Target, holo-[acyl-carrier-protein] synthase from an Acholeplasmataceae bacterium: MKNIGIDIVKLERFRDFLENKKKCARILSEKEIAVFENISSPTRRLEYLAGRFAAKEAIIKAVSCLGIGFSYADLSILNDEKGAPFLECEKLSDHDIIISISHTGSDAVAVAVLKCKSQVFLVSER

Starting design, a helical minibinder of 63 residues: SLEERLIRLMRALRIEEEDRREFVAAYRYLARRVGPRVAYRVMSRYVRGYAEVVNRDRARAAQ

Co-folded model of the target and the binder:
Amino acid sequence: MKNIGIDIVKLERFRDFLENKKKCARILSEKEIAVFENISSPTRRLEYLAGRFAAKEAIIKAVSCLGIGFSYADLSILNDEKGAPFLECEKLSDHDIIISISHTGSDAVAVAVLKCKSQVFLVSER
Amino acid sequence: SLEERLIRLMRALRIEEEDRREFVAAYRYLARRVGPRVAYRVMSRYVRGYAEVVNRDRARAAQ
């Protein structure tokens, strides 16, 4: 069964986080902090932080049926070679999670979906 | 409309009707909050990623 999680957050919510490593570590995993520290533009840093928060909220909503507890640090949202976001999370390694992130001038928007990996595909035909 | 464009995209990507209905509902929700252009941008990227996963799994099952 599929669940769609959606989250929208104001970029302004995270302005005070930009200069506070402790607050950023509450949202970002260690791998994400490594990426974040290499972003120089304040606007892009704000978008990254808000986008990751929105994506993690969307993921948590999408997987709520699984009954698994998460810290934000359990979830690493990285980019593949094509620039598309993907989730790295040991607790969800048996599931496909599809993520999309975008921004307005004032909001970060994320959509996440749980696509269950199952043996049902072994019996399906076109 | 951008909704119609999203539907055409999903059909071209061979996304099943039940999933298309869910994704249209998600598009409409987003469009009311952040406008149709941002909603289309996030949903079109999403449906392309979804279709890649689903179609890969179908190809594996068919082999």

The site lies on the target's β-strands. It mixes hydrophobic side chains (I4, I6, I8, I98, I99, I101, V109, V111, V113) with polar ones (S100, S102, H103, D107), and neighboring loops add M1, D96, T104, K115 and S118. All structures and effects on binding described here come from computation, not experiment.

Each candidate carries one mutation in the binder and is compared with the running best. At first that is the starting design, whose position on the target is uncertain.

## Candidate 1: D19S

Should D19S be adopted, the target is predicted to be held about as tightly as before. The mutation replaces a negative charge in the binder's second helix with a small hydroxyl group. Neither version docks convincingly, so there are no reliable contacts to compare, and D19 stays.

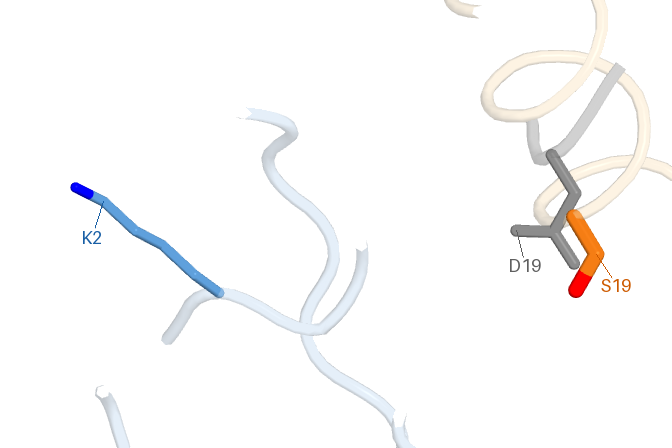
D19S near target K2, with the old side chain in gray, the new one in orange and target residues in blue. Each close-up shows one of several predicted models, with close polar atoms joined by dashes; the description keeps to bonds found in a majority of the models.

## Candidate 2: F23R

As a result of F23R, predicted affinity is lost. An aromatic ring in helix 2 gives way to a long, charged side chain. Such an exchange can disrupt hydrophobic packing within a binder or against its partner, but with both poses uncertain, the cause remains open. F23 is kept.

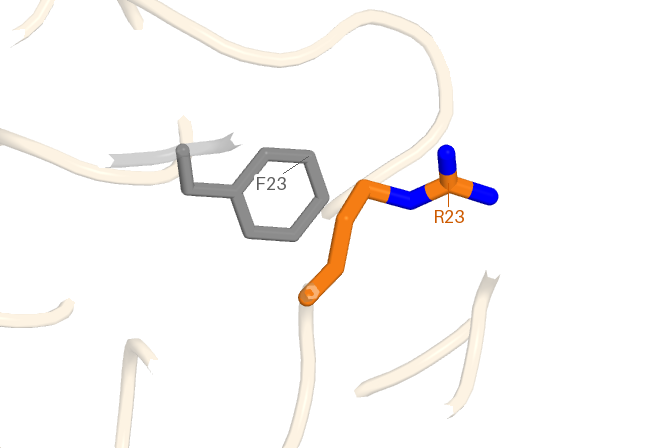
F23R, with the old binder laid onto the new pose and no target residue close enough to be drawn.

## Candidate 3: R41Q

R41Q is expected to leave binding much as it is. Glutamine removes a positive charge from helix 3 while preserving the ability to form hydrogen bonds. The binder finds no dependable position with either residue, and the starting design remains the running best.

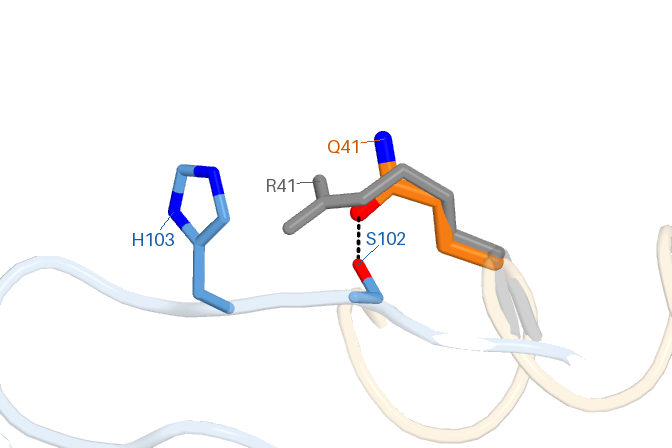
R41Q beside target S102 and H103.

## Candidate 4: E22Q

After E22Q, the binder shows near parity with the running best in predicted affinity. The amide has almost the shape of the acid it replaces, so the main change to helix 2 is the loss of a negative charge. The pose stays unresolved, and the mutation is set aside.

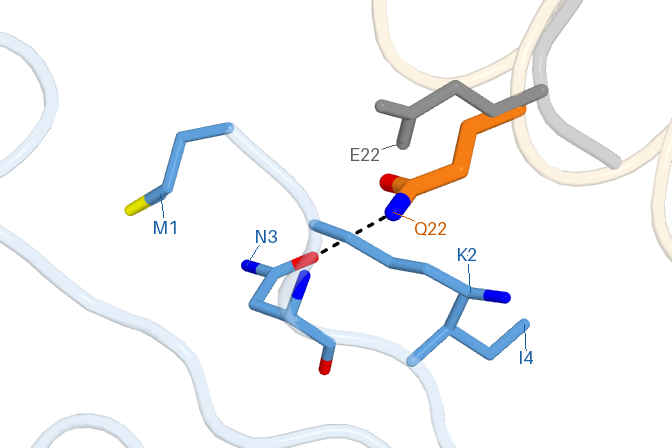
E22Q with target M1, K2, N3 and I4.

## Candidate 5: R33W

If R33W is applied, computed binding stays essentially flat. Tryptophan offers a broad aromatic surface in place of a flexible, charged side chain in helix 2. Added hydrophobic bulk at this position is not enough to settle the binder on the target, and R33 remains.

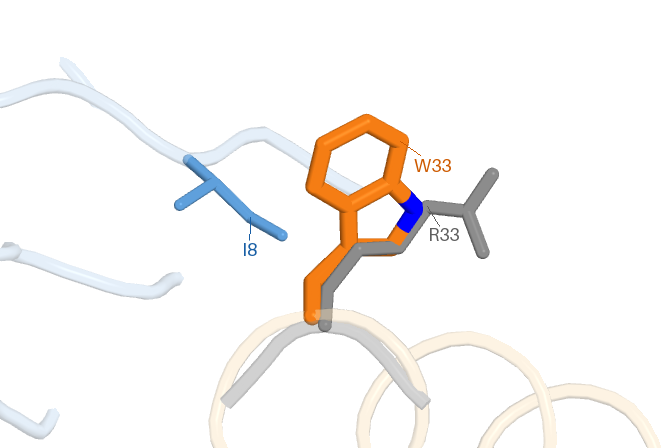
R33W near target I8.

## Candidate 6: V38L

Benchmarked against the running best, the V38L variant ranks higher for predicted binding. The binder now takes up a well-defined pose, in which L38, on helix 3, rests against target S102, H103, T104 and V109.

Leucine extends one carbon farther than valine and branches farther from the backbone, which also suits a helix. That reach plausibly lets it meet target V109 and the nonpolar parts of the surrounding polar residues. V38L becomes the running best.

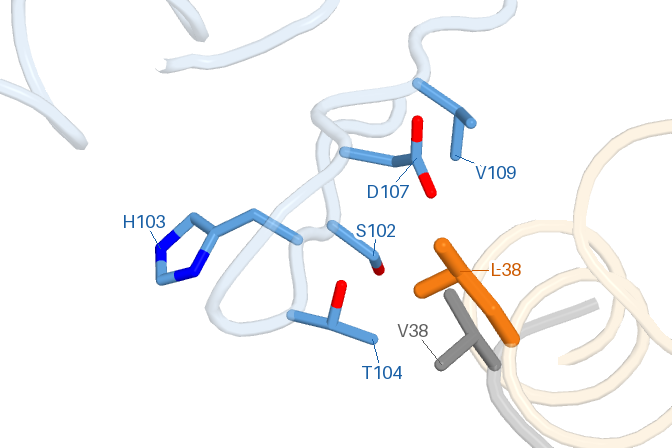
V38L among target S102, H103, T104, D107 and V109.

## Candidate 7: V42N

With V42N, the target is predicted to be held more weakly. In the running best, V42 of helix 3 lies against target S100, I101, S102, V109 and V111, and its backbone forms a hydrogen bond with S100. With asparagine, the pose becomes uncertain again.

The likely difficulty is burial: an amide pressed against valines gives up water without finding suitable partners. V42 is retained.

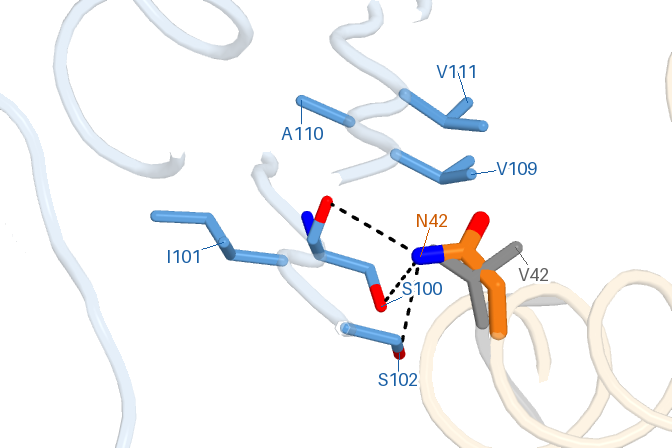
V42N with target S100, I101, S102, V109, A110 and V111.

## Candidate 8: G49A

G49A brings a loss of computed affinity. Glycine at this point in helix 3 only grazes target I98, and alanine does the same, so the contacts do not explain the result. Although alanine usually stabilizes a helix, that general rule yields no benefit here, and G49 stays.

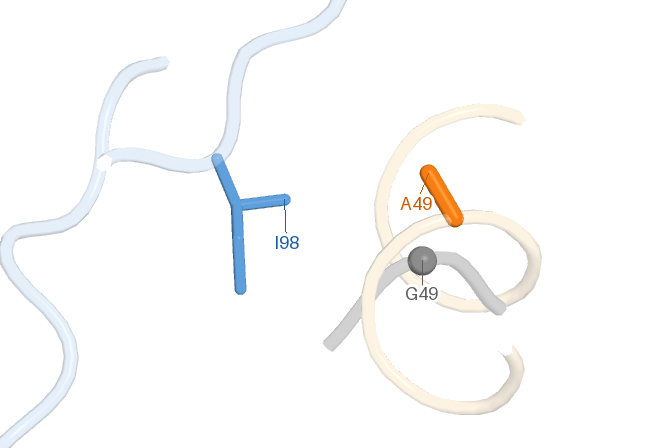
G49A next to target I98.

## Candidate 9: L38I

L38I is expected to weaken binding. Leucine's fit against target S102, H103, T104 and V109 gives way to a complex with no reliable pose.

The two residues are isomers, which points to shape as the cause. Isoleucine branches at the β-carbon, as the original valine does, and neither supports a defined pose. The site appears to prefer a branch farther out, so L38 is kept.

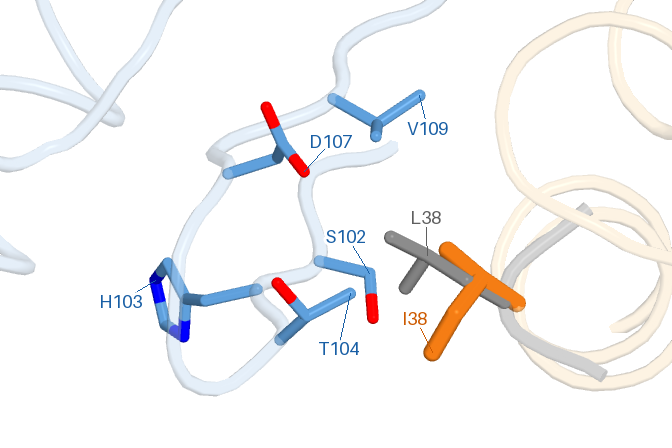
L38I among target S102, H103, T104, D107 and V109.

## Candidate 10: D57E

After D57E, the binder shows a loss in predicted affinity relative to the running best. D57, on helix 3, forms a salt bridge with target K115 while lying close to the like charge of target D96. Glutamate loses the bridge and remains near D96.

The extra methylene probably misplaces the carboxylate, leaving the repulsion without the compensating attraction. D57 is retained.

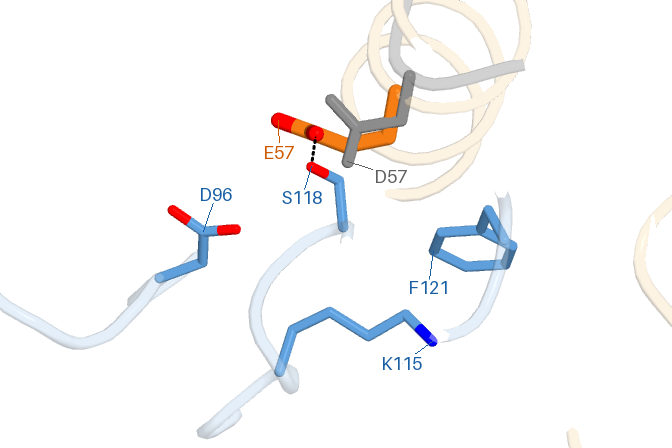
D57E with target D96, K115, S118 and F121.

## Candidate 11: L30I

If L30I is applied, predicted binding goes up sharply. L30, on helix 2, touches target I6, I8 and V109, whereas isoleucine touches only I6 and V109. Elsewhere, binder E22 loses a salt bridge to target K2, and binder V34 loses contact with target V109.

These losses do not account for so large a gain. One possibility is that the β-branched side chain seats the helix more comfortably against the strands. The exchange that costs predicted affinity at position 38 adds it here, and L30I joins V38L in the running best.

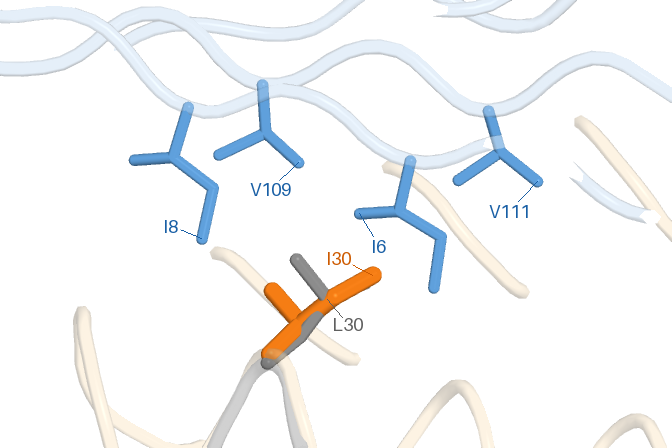
L30I against target I6, I8, V109 and V111.

## Candidate 12: Y46W

Set against the running best, the Y46W variant ranks lower for predicted binding. Y46, on helix 3, lies against target I4, I98, V111 and V113. Tryptophan leaves I4, keeps the others, reaches I99 and S100, and forms a hydrogen bond to the backbone of I98. Meanwhile, binder R45 loses its hydrogen bond to the backbone of target I101.

The larger ring may be too bulky for the helix to sit well, despite its new contacts. The mutation is not carried forward.

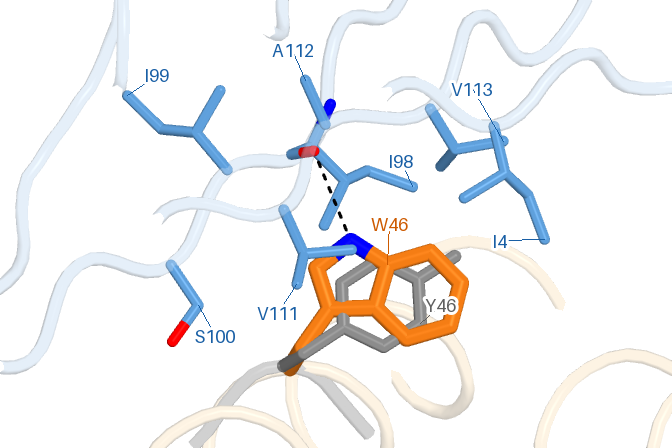
Y46W with target I4, I98, I99, S100, V111, A112 and V113.

## Candidate 13: I30W

Should I30W be adopted, the target is predicted to be held far more weakly. Isoleucine nestles against target I6 and V109, but with tryptophan the binder has no trustworthy pose. Since both leucine and isoleucine are accommodated here, the rigid indole probably exceeds the available space. I30 stays.

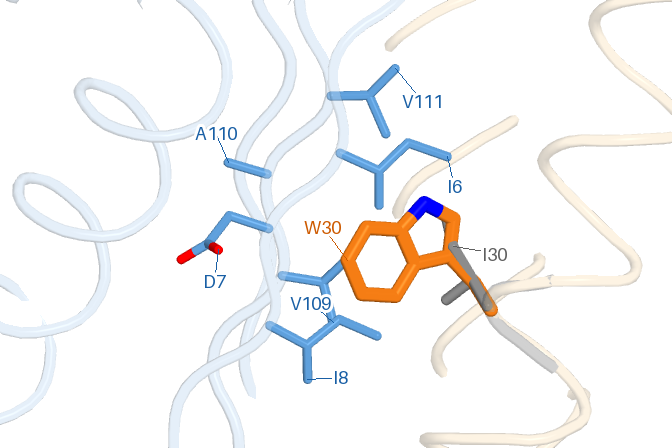
I30W, with the variant laid onto the earlier design's pose, near target I6, D7, I8, V109, A110 and V111.

## Candidate 14: L38H

As a result of L38H, a large amount of predicted affinity is lost. The packing against target S102, H103, T104 and V109 can no longer be assigned, because the whole pose becomes doubtful.

A polar ring might seem a natural match for these mostly polar neighbors. Yet histidine is flat and costly to strip of water, and it presumably cannot reproduce leucine's nonpolar fit. L38 remains.

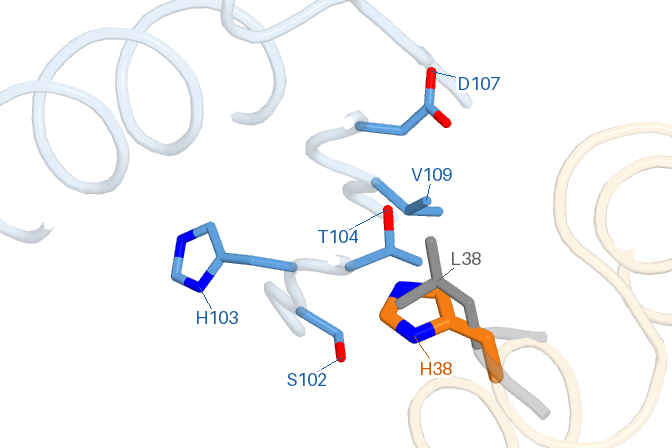
L38H among target S102, H103, T104, D107 and V109.

## Candidate 15: V34P

V34P is expected to weaken binding. V34, on helix 2, contacts target D107. Proline keeps that contact and adds target I8, but binder R33 loses its own packing against I8.

Proline lacks the backbone NH that helical hydrogen bonds require, so it may distort this stretch and displace its neighbor. V34 is kept.

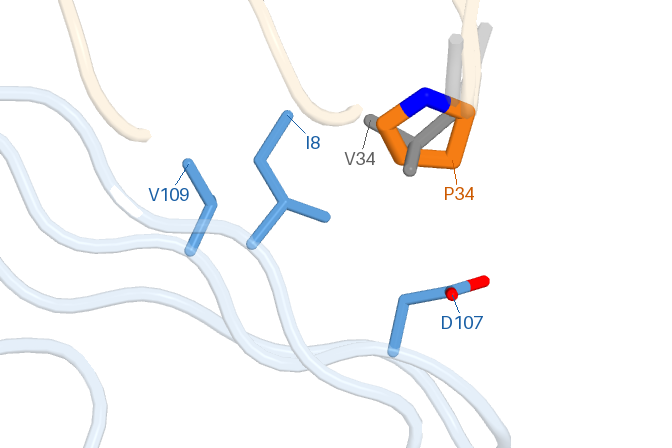
V34P with target I8, D107 and V109.

## Candidate 16: Y46L

After Y46L, the binder shows a large gain in predicted affinity over the running best. Leucine gives up tyrosine's contact with target I4, retains I98, V111 and V113, and adds I99 and S100. Binder F23 and Y50 both come to rest on target V113, and Y50 gains a hydrogen bond to the backbone of target M1. Binder R45 loses its bond to the backbone of target I101.

Tryptophan touches the same target residues and loses the same R45 bond, with the opposite predicted outcome. The difference probably lies in size: compact leucine may let the surrounding binder residues close onto the target. Y46L enters the running best.

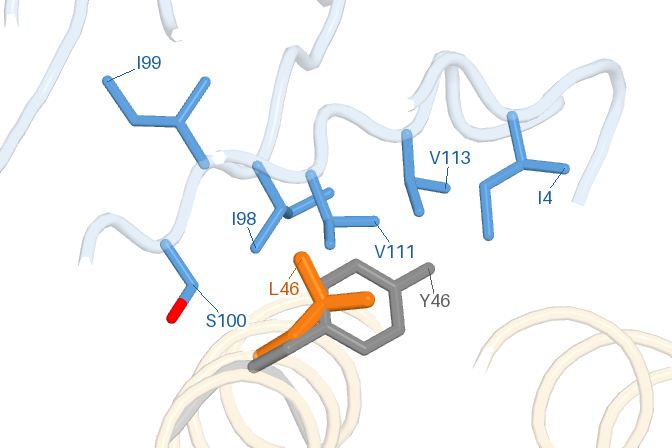
Y46L with target I4, I98, I99, S100, V111 and V113.

## Candidate 17: E22Y

If E22Y is applied, computed binding stays about level. E22, on helix 2, leans on target M1, while tyrosine only brushes M1 and I4. The ring apparently finds little surface to bury. Together with the neutral result for glutamine, this suggests a tolerant position, and E22 is retained.

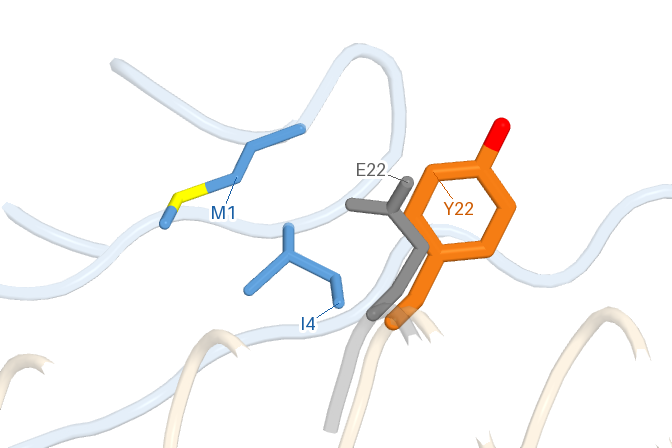
E22Y near target M1 and I4.

## What the target favors

The best design overall carries L30I, V38L and Y46L. It has a well-defined modelled interface and is predicted to bind far better than the starting design.

Final sequence: SLEERLIRLMRALRIEEEDRREFVAAYRYIARRVGPRLAYRVMSRLVRGYAEVVNRDRARAAQ

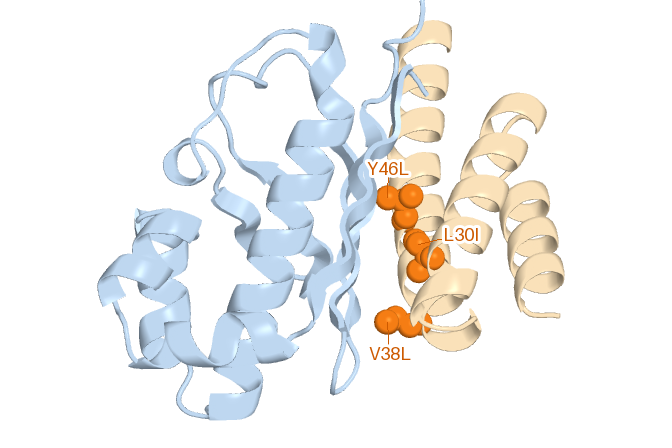
The final complex, with the target in pale blue, the binder in pale orange and the side chains that differ from the start as orange spheres.

The predictions favor two helices that present modestly sized aliphatic side chains to the target's strands. Binder positions 30, 38, 42 and 46 carry the center of the interface, and each has its own preference. Position 30 favors isoleucine against target I6 and V109, and position 38 favors leucine against target S102, H103, T104 and V109. Valine suits position 42, over target S100, V109 and V111, while leucine suits position 46, among target I98, V111 and V113.

Around this center, binder F23 and Y50 cover target M1 and V113. Binder R41 and R45 form hydrogen bonds with the target's H103 backbone and S102, respectively. Salt bridges join binder R56 to target D96 and binder D57 to target K115, the latter favoring aspartate's shorter reach.

The predictions disfavor tryptophan at 30 or 46, β-branched residues or histidine at 38, asparagine at 42, proline at 34, arginine at 23 and alanine at 49. On this surface, they favor side chains that fit closely over those that simply touch more of the target.